Scientist: How does a binder grip a surface that mixes positive charges, aromatic rings, small hydroxyl groups and the bare backbone of a glycine-rich loop? That is the problem posed by this site on an HTH lysR-type domain-containing protein from Clostridia.

The target is: MQIKFKLWIENDDGELIIGEGLLKLLLAIKETGSISKASKKLDMSYRTAWGKLKKVEDRLDCNLIEKKSGGESGGGTTLTHNGEKLLENYINLYDKTDNFVQKQFLDLLETTDLCE

The starting minibinder, our first incumbent, is: QPLMNYYIRDVDSPPKDRVPLFATSKKELKKVLKKIKKRFKDDKKMQKFIKALQKIVDETPDKELEQAFGEAAEEFGFEFVPIDENGDKYLDFN

In silico complex, binder last:
């Protein structure tokens, strides 16, 4: 038996900054080097993926992704330093929260004799 | 629903230098691509990109065009910026 939860971060105006959806999108962009490939991997349209990124960048007033020119090595999309930090901080926060919540839940089960 | 409803933006150019790519059918899309190619005849980067898009139009089902165009844009150093018909600020420039 285990407990499940969802974690998302909002700004002071109640607007979404990052949750599971944006986490998956940023990870997919980092892995594929492409918004278009990332959107396909996540079964969403390019328009939806682009819009999600742009909204959060506006709310944070900083870029999370950057585009490379189509030179001899070709173009692509990468995470900025800010995008990498947001991704890393969310993952770390999620992992710490998950560990805490699982421990509290197991302690509850040990002190509560369910089904006895 | 339009088949394509985007601006083309060169990532190396000022953000205001956008080219509309709007079409409701492949026939219309082919015509628009020809016009862009003629308009930008002296832009080698744009010429390579439009040629790639023309090939994709000929080889790719309608449902997969947006995906394939997006991949080509990223490869050639362009971005598709959605055109907003109803007030989304990411889509509000001509």

Colleague: Each feature calls for different chemistry. The structures and binding effects here are all predictions, and may be mistaken.

Scientist: Does the binder variant E66Y+E74L+V81I+P82K improve complementarity?

Colleague: No, predicted binding worsens sharply, and no reliable pose emerges. Leucine cannot make the side-chain hydrogen bonds that binder E74 forms around target S34 and T77, though any of the four substitutions could contribute.

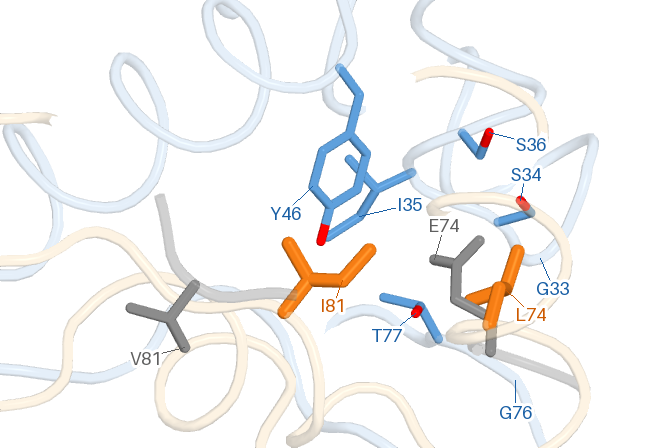
E74L and V81I near target S34, Y46 and T77, with old side chains gray, new ones orange and target residues blue. In every panel, a dashed line is a polar contact in that particular model; the text goes by what most predictions agree on, which may be fewer bonds.

Scientist: Characterise the outcome of E66T+E75S+P82K+I83Q.

Colleague: Greatly impaired binding is predicted. Binder E66 originally rests against target Y46, and P82 against target R47 and W50. Both are replaced, but without a dependable model I cannot tell which contacts fail.

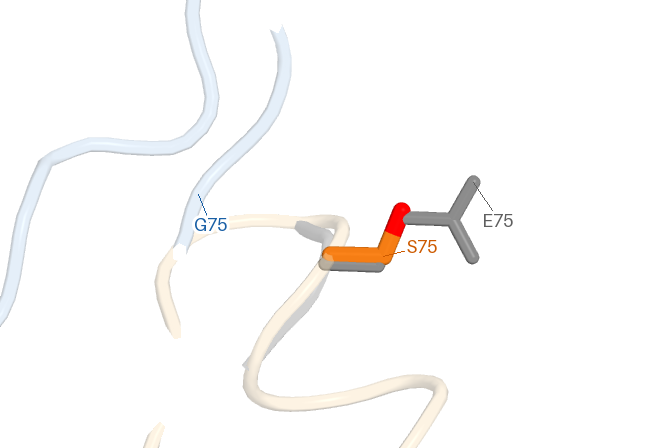
E75S beside target G75.

Scientist: True or false: E75Y changes binding very little.

Colleague: False; predicted binding improves, making this the incumbent. The backbone hydrogen bond to target G75 remains, and the tyrosine adds packing against target G74. Glycine leaves its backbone exposed, which probably suits a flat ring.

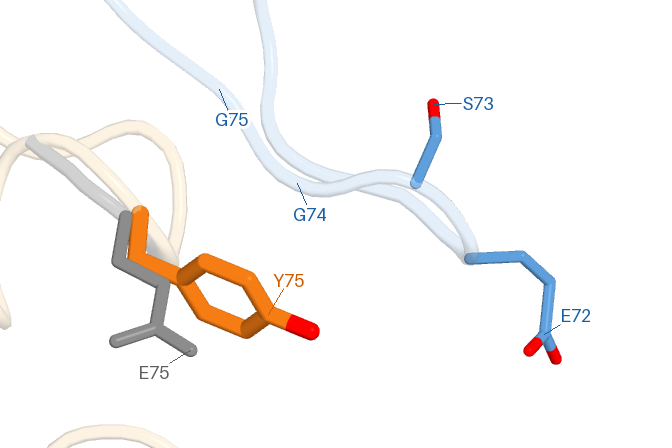
E75Y beside target S73, G74 and G75.

Scientist: Does Y6M+Q67K+E79D+F93L give a better fit?

Colleague: No, computed binding is far worse, with no trustworthy pose. The binder gives up the ring lying against target Y46 and R47, and places a lysine where its glutamine touched target K40. Lost packing and charge repulsion are both plausible.

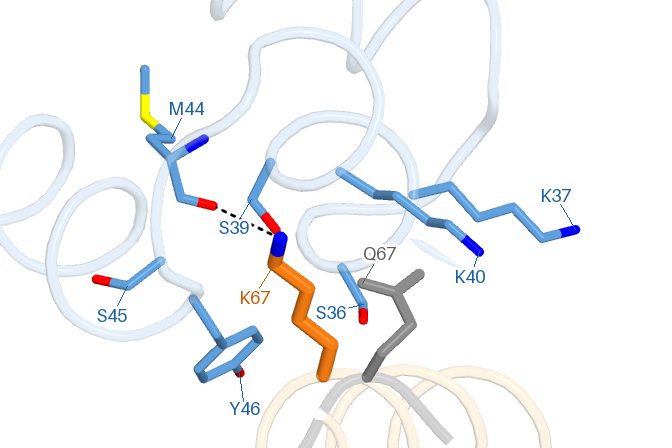
Q67K near target S36, K37 and K40.

Scientist: How does E74D+Y90M fare?

Colleague: Predicted binding is impaired. The shorter aspartate gains a salt bridge to target K67 but loses hydrogen bonds to target T77 and the backbone of I35 and S36. Methionine also drops the tyrosine's contacts with target W50 and K55, so either substitution could be responsible.

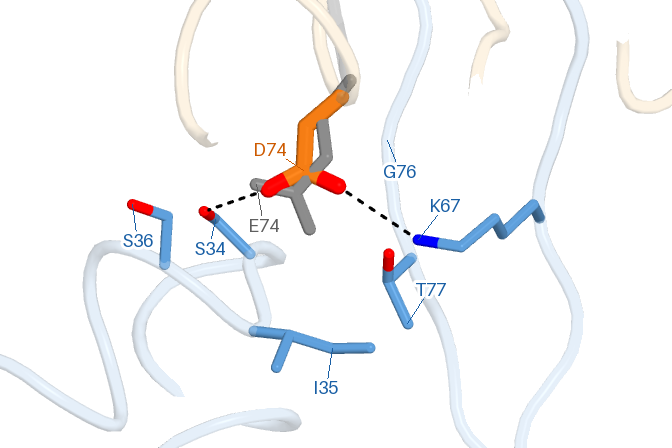
E74D among target S34, I35, S36, K67 and T77.

Scientist: True or false: E74D+K89D makes little difference.

Colleague: False; modelled binding deteriorates severely, and the binder's placement becomes uncertain. Binder K89 has no stable contact to lose, which casts suspicion on shortening E74, although an indirect effect remains possible.

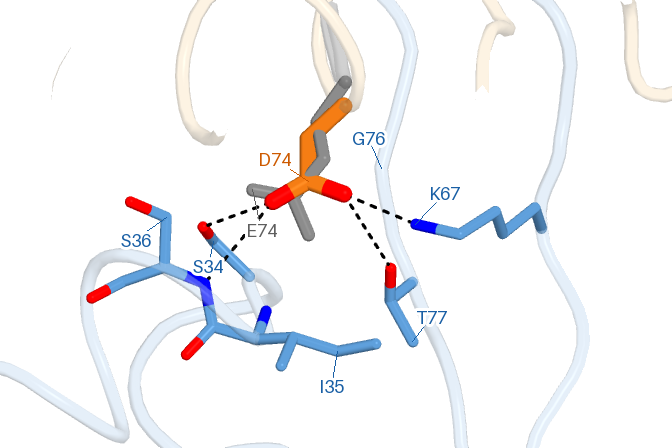
E74D near target S34, G76 and T77.

Scientist: Does D43S+Q67N+E74D improve the interface?

Colleague: No, predicted binding worsens, and the substituted residues' contacts don't explain it. The aspartate keeps the glutamate's partners, the asparagine adds hydrogen bonds to target S36 and S39, and binder position 43 makes no lasting contact. Elsewhere, however, binder N5 and E66 release target R47 and Y46, respectively.

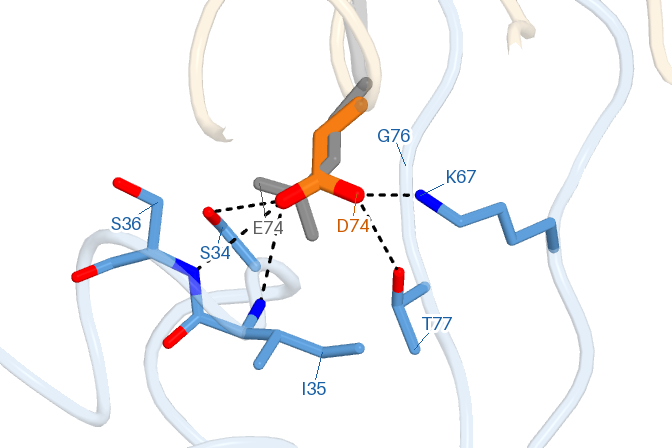
E74D beside target S34, S36 and K67.

Scientist: Characterise binding with F80H+F93V.

Colleague: It is predicted to be impaired. Histidine preserves the packing and backbone hydrogen bond to target Y46, whereas valine loses the phenylalanine's contact with target K55. Binder E66 also trades target Y46 for R47, so the cost may be spread around.

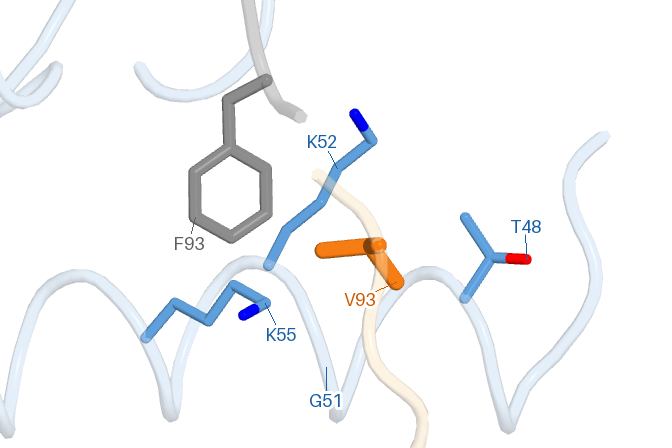
F93V near target G51, K52 and K55.

Scientist: True or false: N5S+E74D+E79Y leaves binding much the same.

Colleague: False; computed binding falls steeply, leaving no convincing pose. Besides shortening binder E74, this puts a bulky neutral ring in place of an acid that touches target K67 and hydrogen-bonds to target W50. The effects cannot be separated.

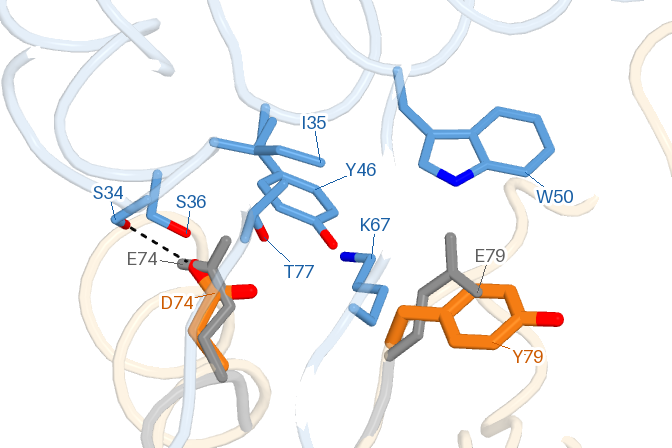
E74D and E79Y near target S34, W50 and K67.

Scientist: Does E66S+D88P+L91F improve complementarity?

Colleague: No, predicted binding is much worse, and the pose is unresolved. Of these binder residues, only E66 makes steady contact, with target Y46. Serine may be too short to replace it, or the new proline may distort the binder's loop.

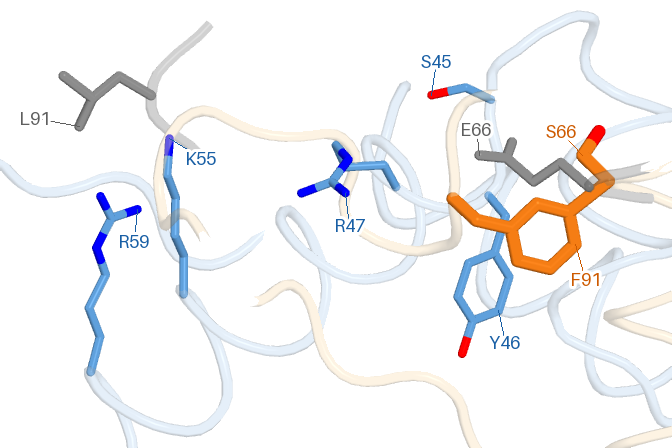
E66S and L91F with target Y46, R47, K55 and R59.

Scientist: What is the outcome of Y6E+V11H+D88T?

Colleague: Heavily impaired binding is expected, with no credible pose. Binder Y6 sits against target Y46 and R47, and V11 against target K67 and S69. More polar replacements may spoil that packing.

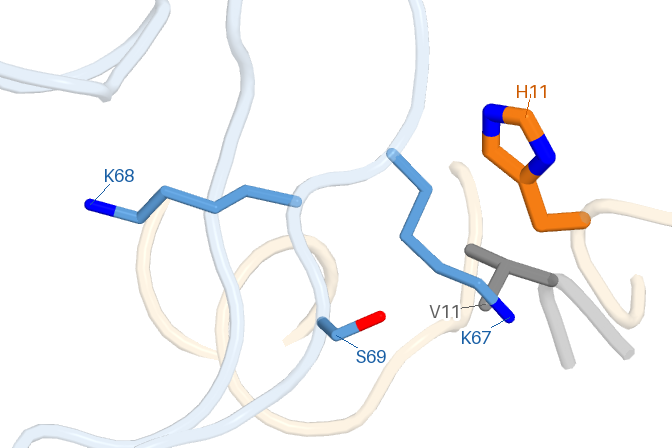
V11H beside target K67, K68 and S69.

Scientist: True or false: P82N alone changes little.

Colleague: False; predicted binding deteriorates greatly, and the binder finds no clear placement. The proline nestles against target R47 and W50. Its ring probably supplies both a nonpolar surface and loop rigidity, and asparagine offers neither.

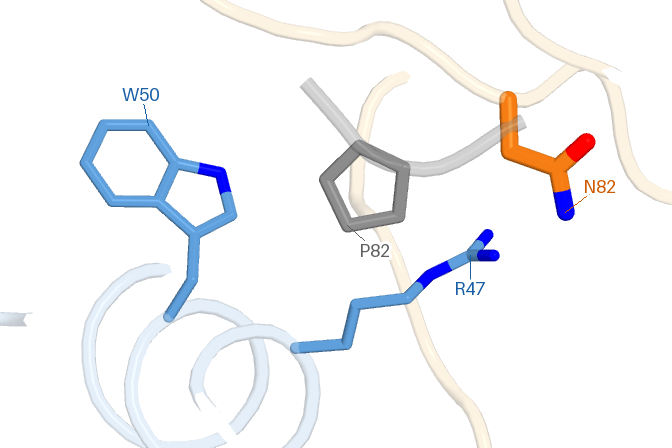
P82N beside target R47 and W50.

Scientist: Does N5D+Q67N+V81F fit the target better?

Colleague: Yes, predicted binding improves, and all three join E75Y in the incumbent. Binder D5 replaces a backbone hydrogen bond to target R47 with a salt bridge. The asparagine gains a hydrogen bond to target S39, and phenylalanine offers target W50 a broader partner than valine. Each looks helpful, but none is tested alone.

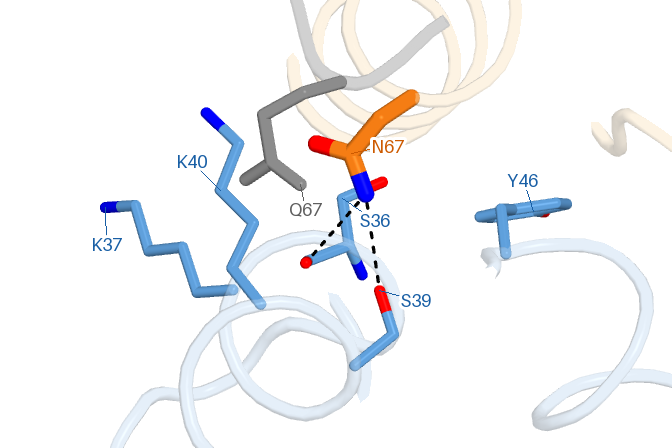
Q67N among target S36, S39 and K40.

Scientist: Characterise E74D on its own.

Colleague: Strongly impaired binding is predicted. The pose shifts, and this residue loses its hydrogen bonds to target S36 and its packing against target I35. The charge is unchanged, so glutamate's extra methylene seems to matter. Aspartate keeps those hydrogen bonds to the target backbone in an earlier variant, but contacts elsewhere give way there, suggesting that it reaches only at a cost.

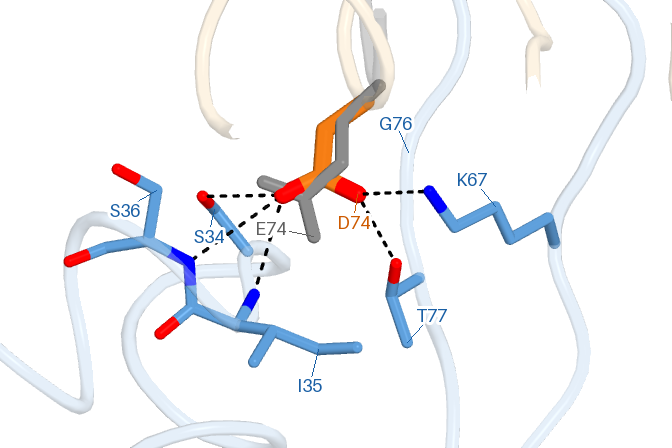
E74D near target I35, S36 and T77.

Scientist: True or false: Y6F+T24E+P61E+E79D hardly alters binding.

Colleague: False; modelled binding improves, and all four are carried forward. Binder D79 forms a salt bridge with target K67, which the glutamate only grazed, while binder E74 gives up its own bridge to that lysine. Phenylalanine retains the packing against target Y46 and R47. The two new glutamates make no steady contact, though their charge could suit this basic site.

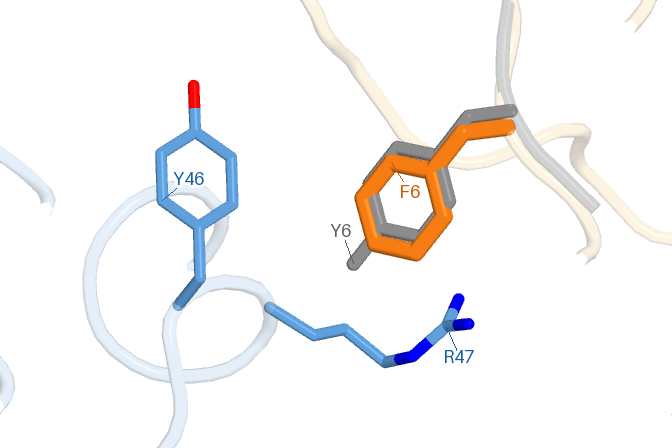
Y6F beside target Y46 and R47.

Scientist: Does E66W+N67S improve complementarity?

Colleague: No, predicted binding worsens greatly. Tryptophan lies against target Y46 and R47 but forfeits the glutamate's salt bridge and hydrogen bond to that arginine. Serine loses the asparagine's hydrogen bonds to target S36 and S39. Added bulk apparently cannot repay these polar losses.

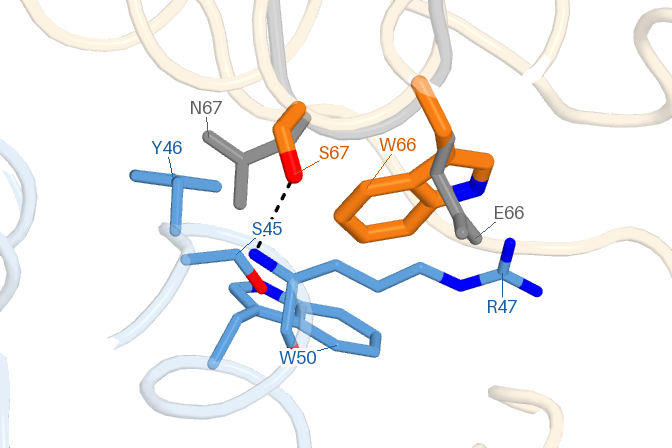
E66W and N67S near target S45, Y46 and R47.

Scientist: How would you describe P20A+N67W?

Colleague: Improved binding is predicted, and it becomes the incumbent. The tryptophan keeps a hydrogen bond to target S39, adds one to the backbone of target M44, and spreads across target K40, M44, S45 and Y46. Binder E64 also gains a salt bridge to target K40. Binder position 20 has no steady contact either way, so the broad indole ring is the likelier cause, though it is not isolated.

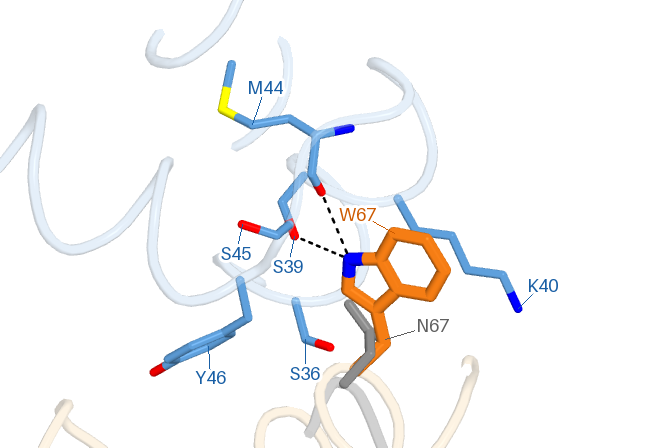
N67W among target S39, K40, M44 and Y46.

Scientist: True or false: F6Y+E74D+G77M has little effect.

Colleague: False; computed binding deteriorates drastically, with no reliable pose. Shortening binder E74 is already costly alone, and methionine may crowd a spot where glycine only brushes target K67.

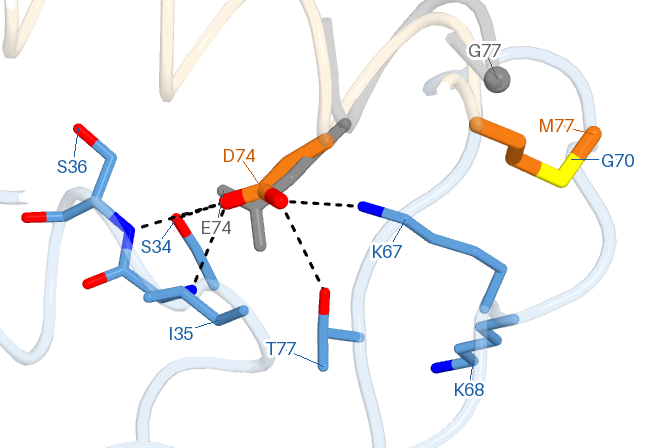
E74D and G77M near target S34, K67 and T77.

Scientist: Which design comes out best overall?

Colleague: The one carrying N5D+Y6F+P20A+T24E+P61E+Q67W+E75Y+E79D+V81F, which has a confidently modelled interface and is predicted to bind far better than the start.

Its sequence is: QPLMDFYIRDVDSPPKDRVALFAESKKELKKVLKKIKKRFKDDKKMQKFIKALQKIVDETEDKELEWAFGEAAEYFGFDFFPIDENGDKYLDFN

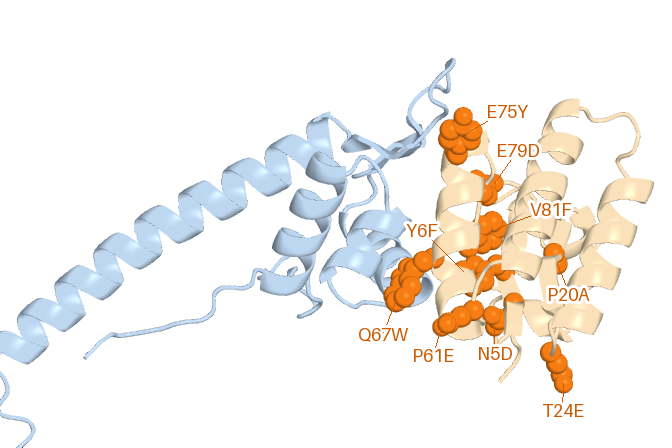
The final complex, with the target pale blue, the binder pale orange and side chains that differ from the start as orange spheres.

Scientist: So what does this target want from a binder?

Colleague: The predictions most clearly favor three binder residues, each examined by a single substitution. Glutamate at 74 reaches the hydroxyls and backbone around target S34, I35, S36 and T77. Tyrosine at 75 covers the target's glycine-rich loop, and proline at 82 sits against target R47 and W50.

With less certainty, since these come from combined substitutions, they favor aromatic packing: tryptophan at 67 across target K40 and M44 to Y46, phenylalanine at 6 and 80 on target Y46, and phenylalanine at 81 on target W50. Acids meet the surrounding positive charges, with binder D5 and E66 pairing with target R47, binder E64 with K40, binder E71 with K37, and binder D79 with K67.

The predictions argue against replacing binder P82, and more tentatively E66. Above all, they disfavor shortening E74: every variant with aspartate there fares worse, despite keeping the charge.